The binder covers a patch of β-strands and adjoining loops on a cyanobacterial-group glycine cleavage system H protein, a surface where hydrophobic side chains lie among acidic ones. The binder is a nanobody, and each chain is numbered sequentially, with no antibody numbering scheme.

Target: MAKAEDYGIPEGTKFLDTHEYILFDEDSEVALVGISHYAAEQLGDIVYVELPDVGEQFEQGDTFGTIESVKAASDLYMPVSGTITAVNHILEEEPELVNDSCYTDGWMLEITVNKAKQLDDLMDGEGYIEYVEKAAV

Starting nanobody: QVQLVETGGGLVQPGGSLRLSCAASGFIFSYFSVGWARQVPGKGLEWVSRIALDGSATYQDSVKGRFTISRDNAKSTVYLQMNSLKPEDTAVYYCAKPLFEDFKLKTLWGQGTQVTVSS

Predicted complex (target, then binder):
């Protein structure tokens, strides 16, 4: 069985079926949000990311922004309820970081998690790999 | 090597003010928020305030209007101005930021500075 780390997925990452990820750190009580490597590959070259402002609040499943590639545009959905504490503004100048380093320099939001039990609704890395592999033809 | 170093704690009477400083060394400020947490005697750790690179800030409800977080990116320093201090603000205050390293999200903590509000 393939492990999540073999796909470059950070330890403890959870996923929506719409391909947004969340990586929660209990010590800082914040999480990072972005899109998976698979989603970035499917979109192609990312040219624009529209992100919210610090202090905005979102519920699980709310649209928080948009992402545009040379091929497509898509809404971005919040994995869990949270309040924005930081936004990766370098993506305004270097949106290709989403393609190049989606889990690291290509992160999109830092949030405080308002309802941590909602993490249980999400796929872990191994479940996400299985989900993506079954979706591929 | 990377460090966060807090200064500015002390003993103050209720209604007084203190200004905490958090100096960063060994790294360029990341795009992640930098914040202040406090360890209240007999309780767990609680987050007080966070500030993003662009200066946008968030505060816990109990300190809104009394505390102001700010940053000087040229000096790699974050400040917490604490006004109208109350005995319940007594705590060890830690500066901290998220740190992404080796595919893990971690926290970089300072050593802490004691704030005591007592008459």
């Amino acid at each position: 069985m393939a492990k999540a780390e073999d796909y470059g997925i950070p330890e403890g990452t959870k996923f929506l079926d719409t391909h947004e990820y969340i990586l929660f750190d209990e010590d800082s009580e914040v999480a990072l949000v972005g899109i998976s490597h698979y989603a970035a590959e499917q979109l192609g070259d990312i040219v624009y990311v529209e992100l919210p402002d610090v202090g905005e609040q979102f519920e699980q499943g709310d649209t928080f922004g948009t992402i545009e590639s040379v091929k497509a545009a898509s809404d971005l959905y919040m994995p869990v309820s949270g309040t924005i504490t930081a936004v990766n503004h370098i993506l305004e100048e270097e949106p290709e970081l989403v393609n190049d380093s989606c889990y690291t320099d290509g992160w999109m939001l830092e949030i405080t998690v308002n309802k941590a039990k909602q993490l249980d609704d999400l796929m872990d890395g191994e479940g996400y790999i299985e989900y993506v592999e079954k979706a591929a033809v | 090597q990377v460090q966060l170093v807090e200064t500015g704690g002390g003993l103050v009477q209720p209604g007084g003010s203190l200004r905490l400083s958090c100096a960063a060394s060994g790294f360029i400020f990341s795009y992640f928020s930098v914040g202040w947490a406090r360890q209240v005697p007999g309780k767990g750790l609680e987050w007080v305030s966070r500030i993003a690179l662009d200066g946008s800030a968030t505060y816990q409800d109990s300190v809104k209007g009394r505390f102001t977080i700010s940053r000087d990116n040229a000096k790699s320093t974050v400040y917490l101005q604490m006004n109208s201090l109350k005995p319940e603000d007594t705590a060890v205050y830690y500066c901290a930021k998220p740190l992404f390293e080796d595919f893990k999200l971690k926290t970089l903590w300072g050593q802490g500075t004691q704030v005591t509000v007592s008459s």

At the start, the nanobody's CDR1 loop meets target L32, I90, W107 and E110, CDR2 lies by target V54 and T85, and CDR3 reaches target P10, E11, L23 and D25. All binding effects here are estimated from modeled structures, and none has been tested by experiment. Each round mutates the current lead, the best design so far, and is compared with it.

Round 1. In CDR1, F32 rests against target L32 and W107. What does F32→Y do?

Result: It is predicted to weaken binding greatly and is dropped. No reliable bound arrangement emerges, so the cause is uncertain, but the added hydroxyl may suit this hydrophobic spot poorly.

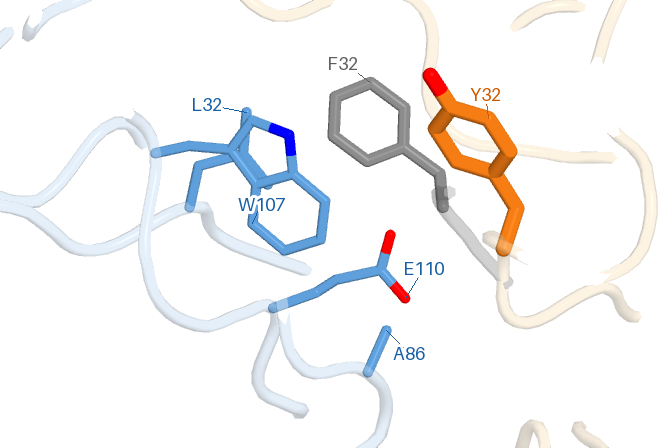
Binder F32→Y, with the old side chain gray, the new one orange, and target L32, A86, W107 and E110 blue. The close-ups each come from a single predicted structure, whose polar contacts are dashed; some don't hold up in repeat predictions, and the text doesn't count them.

Round 2. What if F32→N replaces the same ring, beside target L32 and W107, with a small amide?

Result: Predicted affinity is far lower, and F32 stays. The nanobody again cannot be placed with confidence. Both replacements add polarity, which suggests that the site prefers a nonpolar side chain.

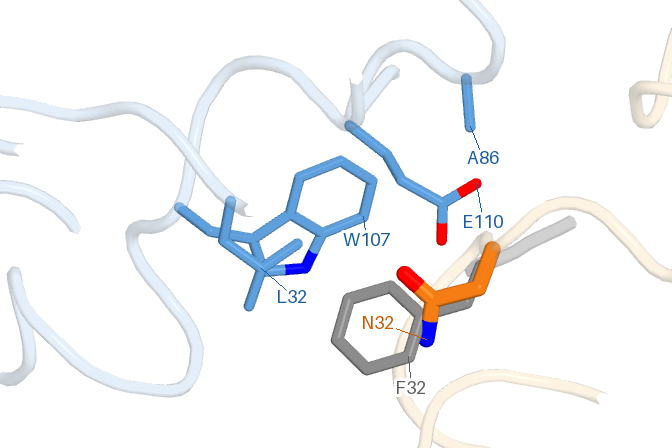
Binder F32→N near target L32, A86, W107 and E110.

Round 3. T58 in CDR2 only grazes target V54, I84 and T85. How does T58→I fare together with F32→Y at the target L32/W107 patch?

Result: The calculation strongly disfavors the pair, and neither is kept. There is no dependable complex to inspect. I58 does not rescue Y32, and its own effect is unknown.

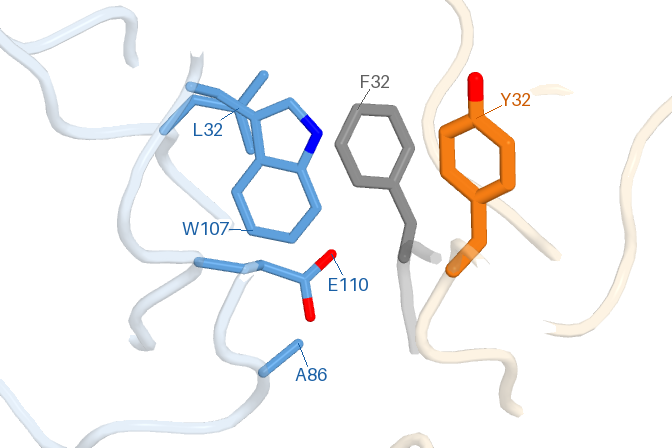
Binder F32→Y in the double mutant, with target L32, A86, W107 and E110.

Round 4. S33 in CDR1 hydrogen-bonds to target E110 through both backbone and side chain. What follows from S33→H?

Result: The mutation is predicted to be very damaging, so serine remains. The binding geometry becomes uncertain, perhaps because a bulky ring cannot fit where the short hydroxyl meets the carboxylate.

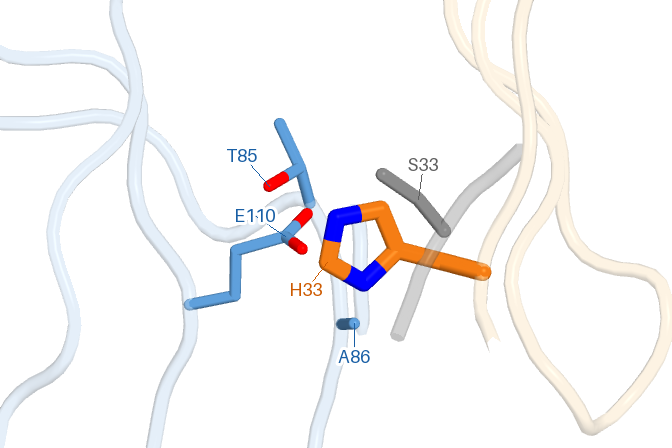
Binder S33→H, laid onto the earlier pose, with target T85, A86 and E110.

Round 5. F103 in CDR3 lies against target P10 and shares a backbone hydrogen bond with target E11. What is the effect of F103→N?

Result: It is predicted to strengthen binding and gives the new lead. N103 keeps both contacts, so they do not appear to need a ring. Binder D54 also gains a hydrogen bond and packing with target H89, so the benefit may partly reflect a shift elsewhere in the interface.

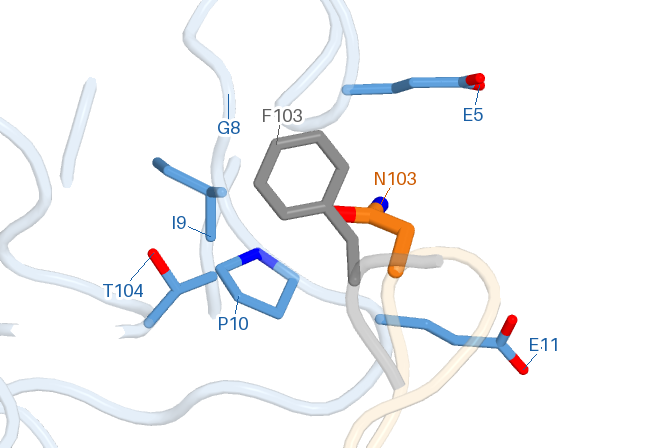
Binder F103→N near target I9, P10, E11 and T104.

Round 6. P98 in CDR3 sits on target V30. How does P98→A compare?

Result: The mutation is predicted to be tolerated, with no clear gain, and the current lead stands. A98 only brushes target S28 and V30, while binder R50 picks up target T112, possibly balancing the loss.

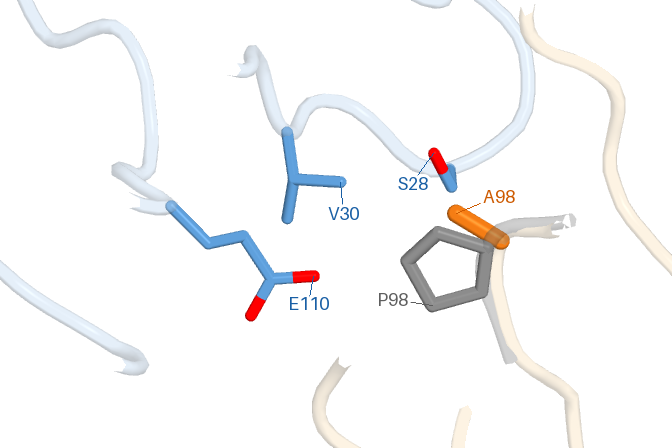
Binder P98→A with target S28, V30 and E110.

Round 7. In the current lead, Y31 of CDR1 leans on target I90. What happens with Y31→S?

Result: Predicted affinity is higher, and S31 joins N103 in the lead. The serine contacts target W107 instead, and binder D54 loses its packing against target H89. A smaller residue may let CDR1 settle more comfortably, though the contacts offer no clear explanation.

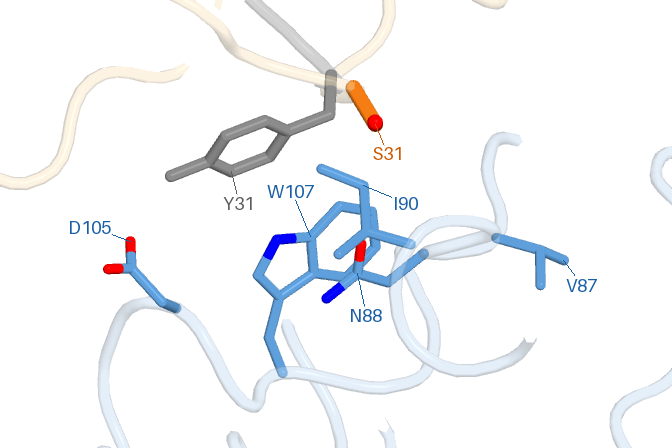
Binder Y31→S near target N88, I90 and W107.

Round 8. D54 in CDR2 now makes only glancing contact with target H89. What comes of removing its charge with D54→N?

Result: This is predicted to impair binding, and aspartate is retained. N54 is just as marginally in touch with target H89, so the contacts do not account for the difference.

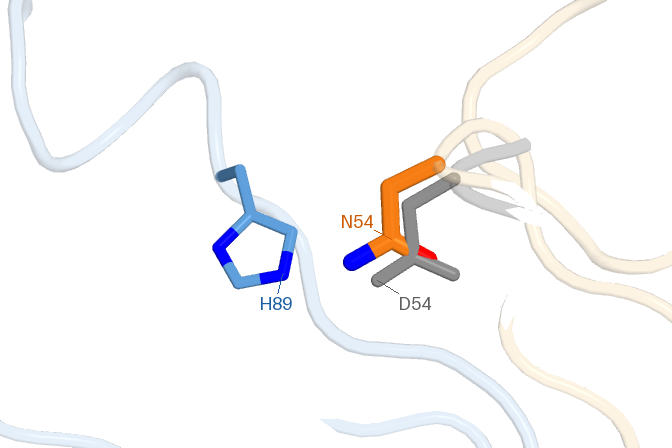
Binder D54→N beside target H89.

Round 9. L53 in CDR2 has no stable partner, and its neighbor D54 skims target H89. What do L53→T and D54→N do together?

Result: Predicted affinity is about unchanged, so neither is adopted. T53 hydrogen-bonds to the backbone of target T85 through its own backbone and hydroxyl, and rests on target A86. Binder N54 meets target V54, binder A52 moves from target A86 to T85, and binder L105 gains target A31. In CDR1, S31 loses target W107 and F32 loses target L32. Since D54→N alone is disfavored, T53 probably offsets its cost.

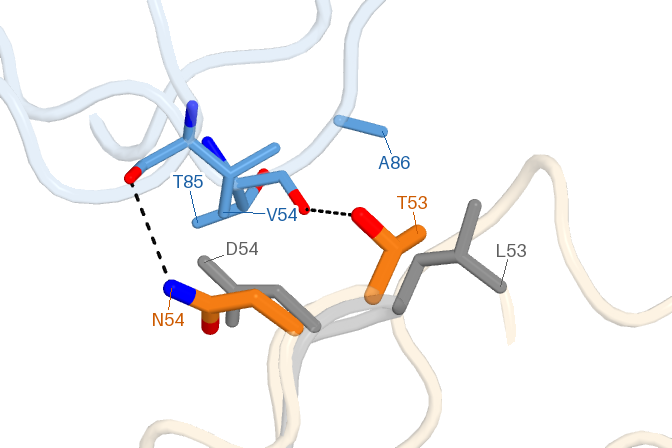
Binder L53→T and D54→N, with the old binder laid onto the new pose, near target V54, T85 and A86.

Round 10. What if L53→T, at that unengaged CDR2 position, is paired with P98→A, where proline contacts target V30?

Result: The calculation favors the pair, and both are carried forward. T53 again bonds to the backbone of target T85 and touches target A86, while A98 stays against target V30. Binder R50 gains a salt bridge to target E29, binder D54 reaches target V54, and the A52 shift and CDR1 losses recur. Pairing with the target strand plausibly helps, but neither mutation is tested alone on this lead, so the credit cannot be divided.

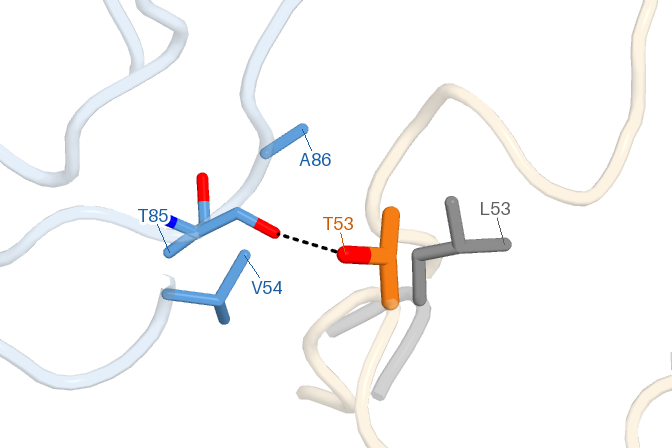
Binder L53→T, with the old binder laid onto the new pose, near target V54, T85 and A86.

Round 11. R50 in CDR2 forms that salt bridge with target E29 and hydrogen-bonds to the backbone of target S28. How does R50→L fare?

Result: It is predicted to weaken binding, and arginine stays. L50 touches target V30 but makes neither polar interaction, and binder W47 loses a hydrogen bond to the backbone of target D27. A hydrophobic contact seems a poor exchange beside this acidic loop.

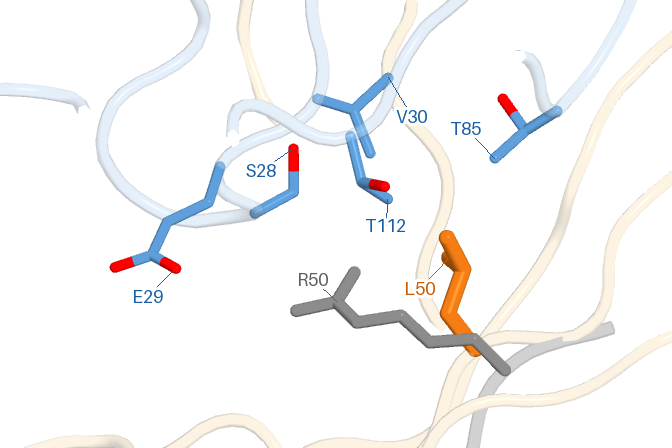
Binder R50→L near target S28, E29 and V30.

Round 12. I28 in CDR1 scarcely reaches target I90. What does I28→Y change?

Result: The mutation is predicted to be neutral and is not kept. Y28 finds no lasting contact, suggesting that this position is peripheral.

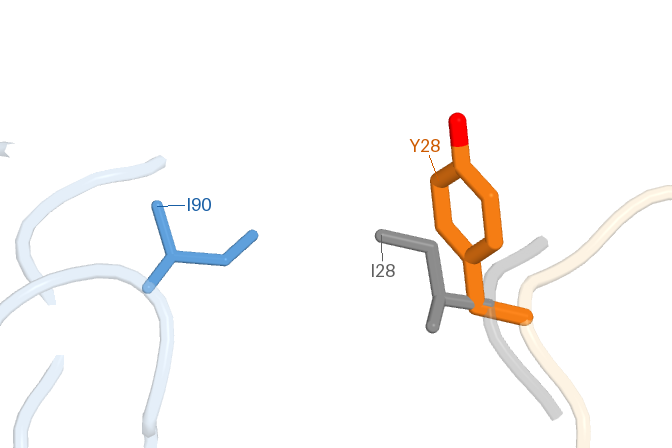
Binder I28→Y with target I90.

Round 13. A52 in CDR2 nestles against target T85. What is the effect of the larger side chain in A52→I?

Result: Predicted affinity is lower, so alanine remains. I52 touches target V54 as well as T85, but its branched bulk may disturb the backbone pairing next door. More contact need not mean a better fit.

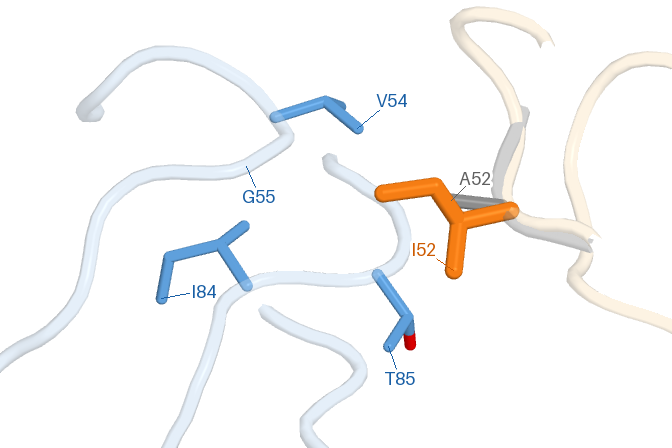
Binder A52→I with target V54, G55, I84 and T85.

Round 14. N103 in CDR3 contacts target P10 and pairs with the backbone of target E11. What happens with N103→K?

Result: It is predicted to impair binding severely and is discarded. K103 keeps the backbone bond but leaves target P10. Both phenylalanine and asparagine touch that proline, so the loss may matter, although it may not explain so large a drop.

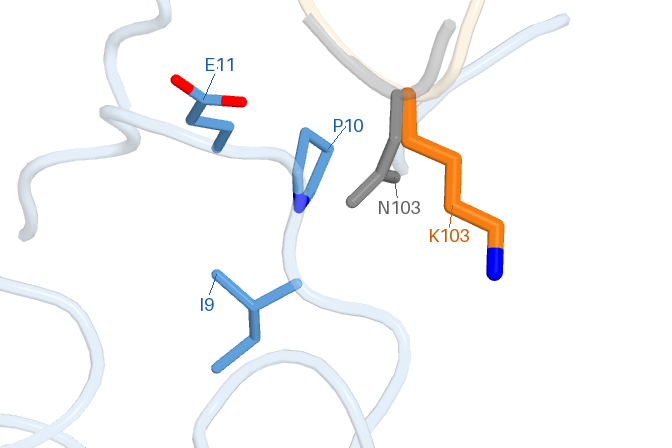
Binder N103→K with target I9, P10 and E11.

Round 15. T107 in CDR3 hydrogen-bonds to target D25 through backbone and side chain. What follows from T107→Y?

Result: The calculation heavily disfavors it, and threonine stays. No trustworthy placement is found. Tyrosine probably holds its hydroxyl too far out to reproduce the compact grip on target D25.

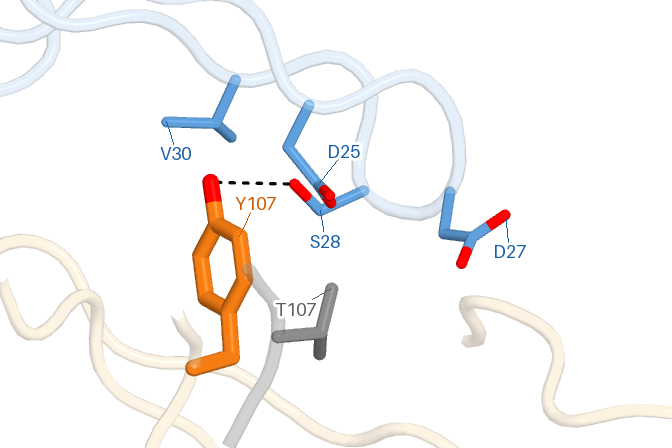
Binder T107→Y with target D25, D27, S28 and V30.

The best design is the lead from round 10, carrying Y31→S, L53→T, P98→A and F103→N. Its interface is modeled with confidence, and its predicted affinity is far higher than that of the starting nanobody.

Final nanobody: QVQLVETGGGLVQPGGSLRLSCAASGFIFSSFSVGWARQVPGKGLEWVSRIATDGSATYQDSVKGRFTISRDNAKSTVYLQMNSLKPEDTAVYYCAKALFEDNKLKTLWGQGTQVTVSS

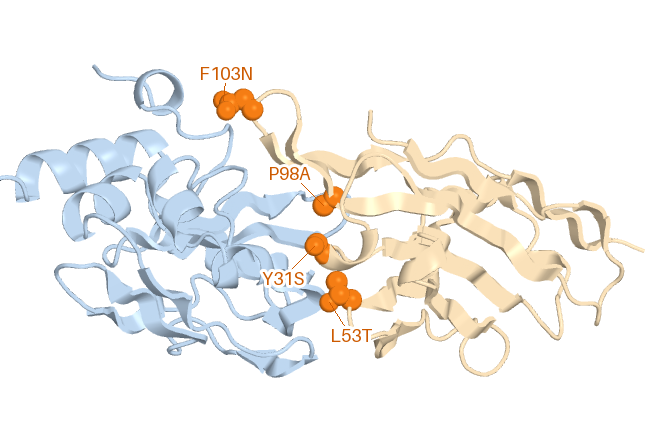
The final complex, with the target pale blue, the binder pale orange and the mutated side chains as orange spheres.

Against this target, the predictions favor a binder that combines nonpolar packing with closely fitted polar contacts. Binder F32 covers target W107, while binder F100 and L105 cover the hydrophobic surface around target L23. Short hydroxyl residues, binder S33 and T107, hold target E110 and D25, and the positive binder R50 and K104 pair with target E29 and E11. Backbone hydrogen bonds join binder T53 to target T85 and binder N103 to target E11.

The predictions also favor small residues at binder positions 31 and 52, aspartate at 54, and threonine at 53 together with alanine at 98. They argue against added polarity at binder position 32, rings at 33 or 107, branched bulk at 52, leucine at 50 and lysine at 103.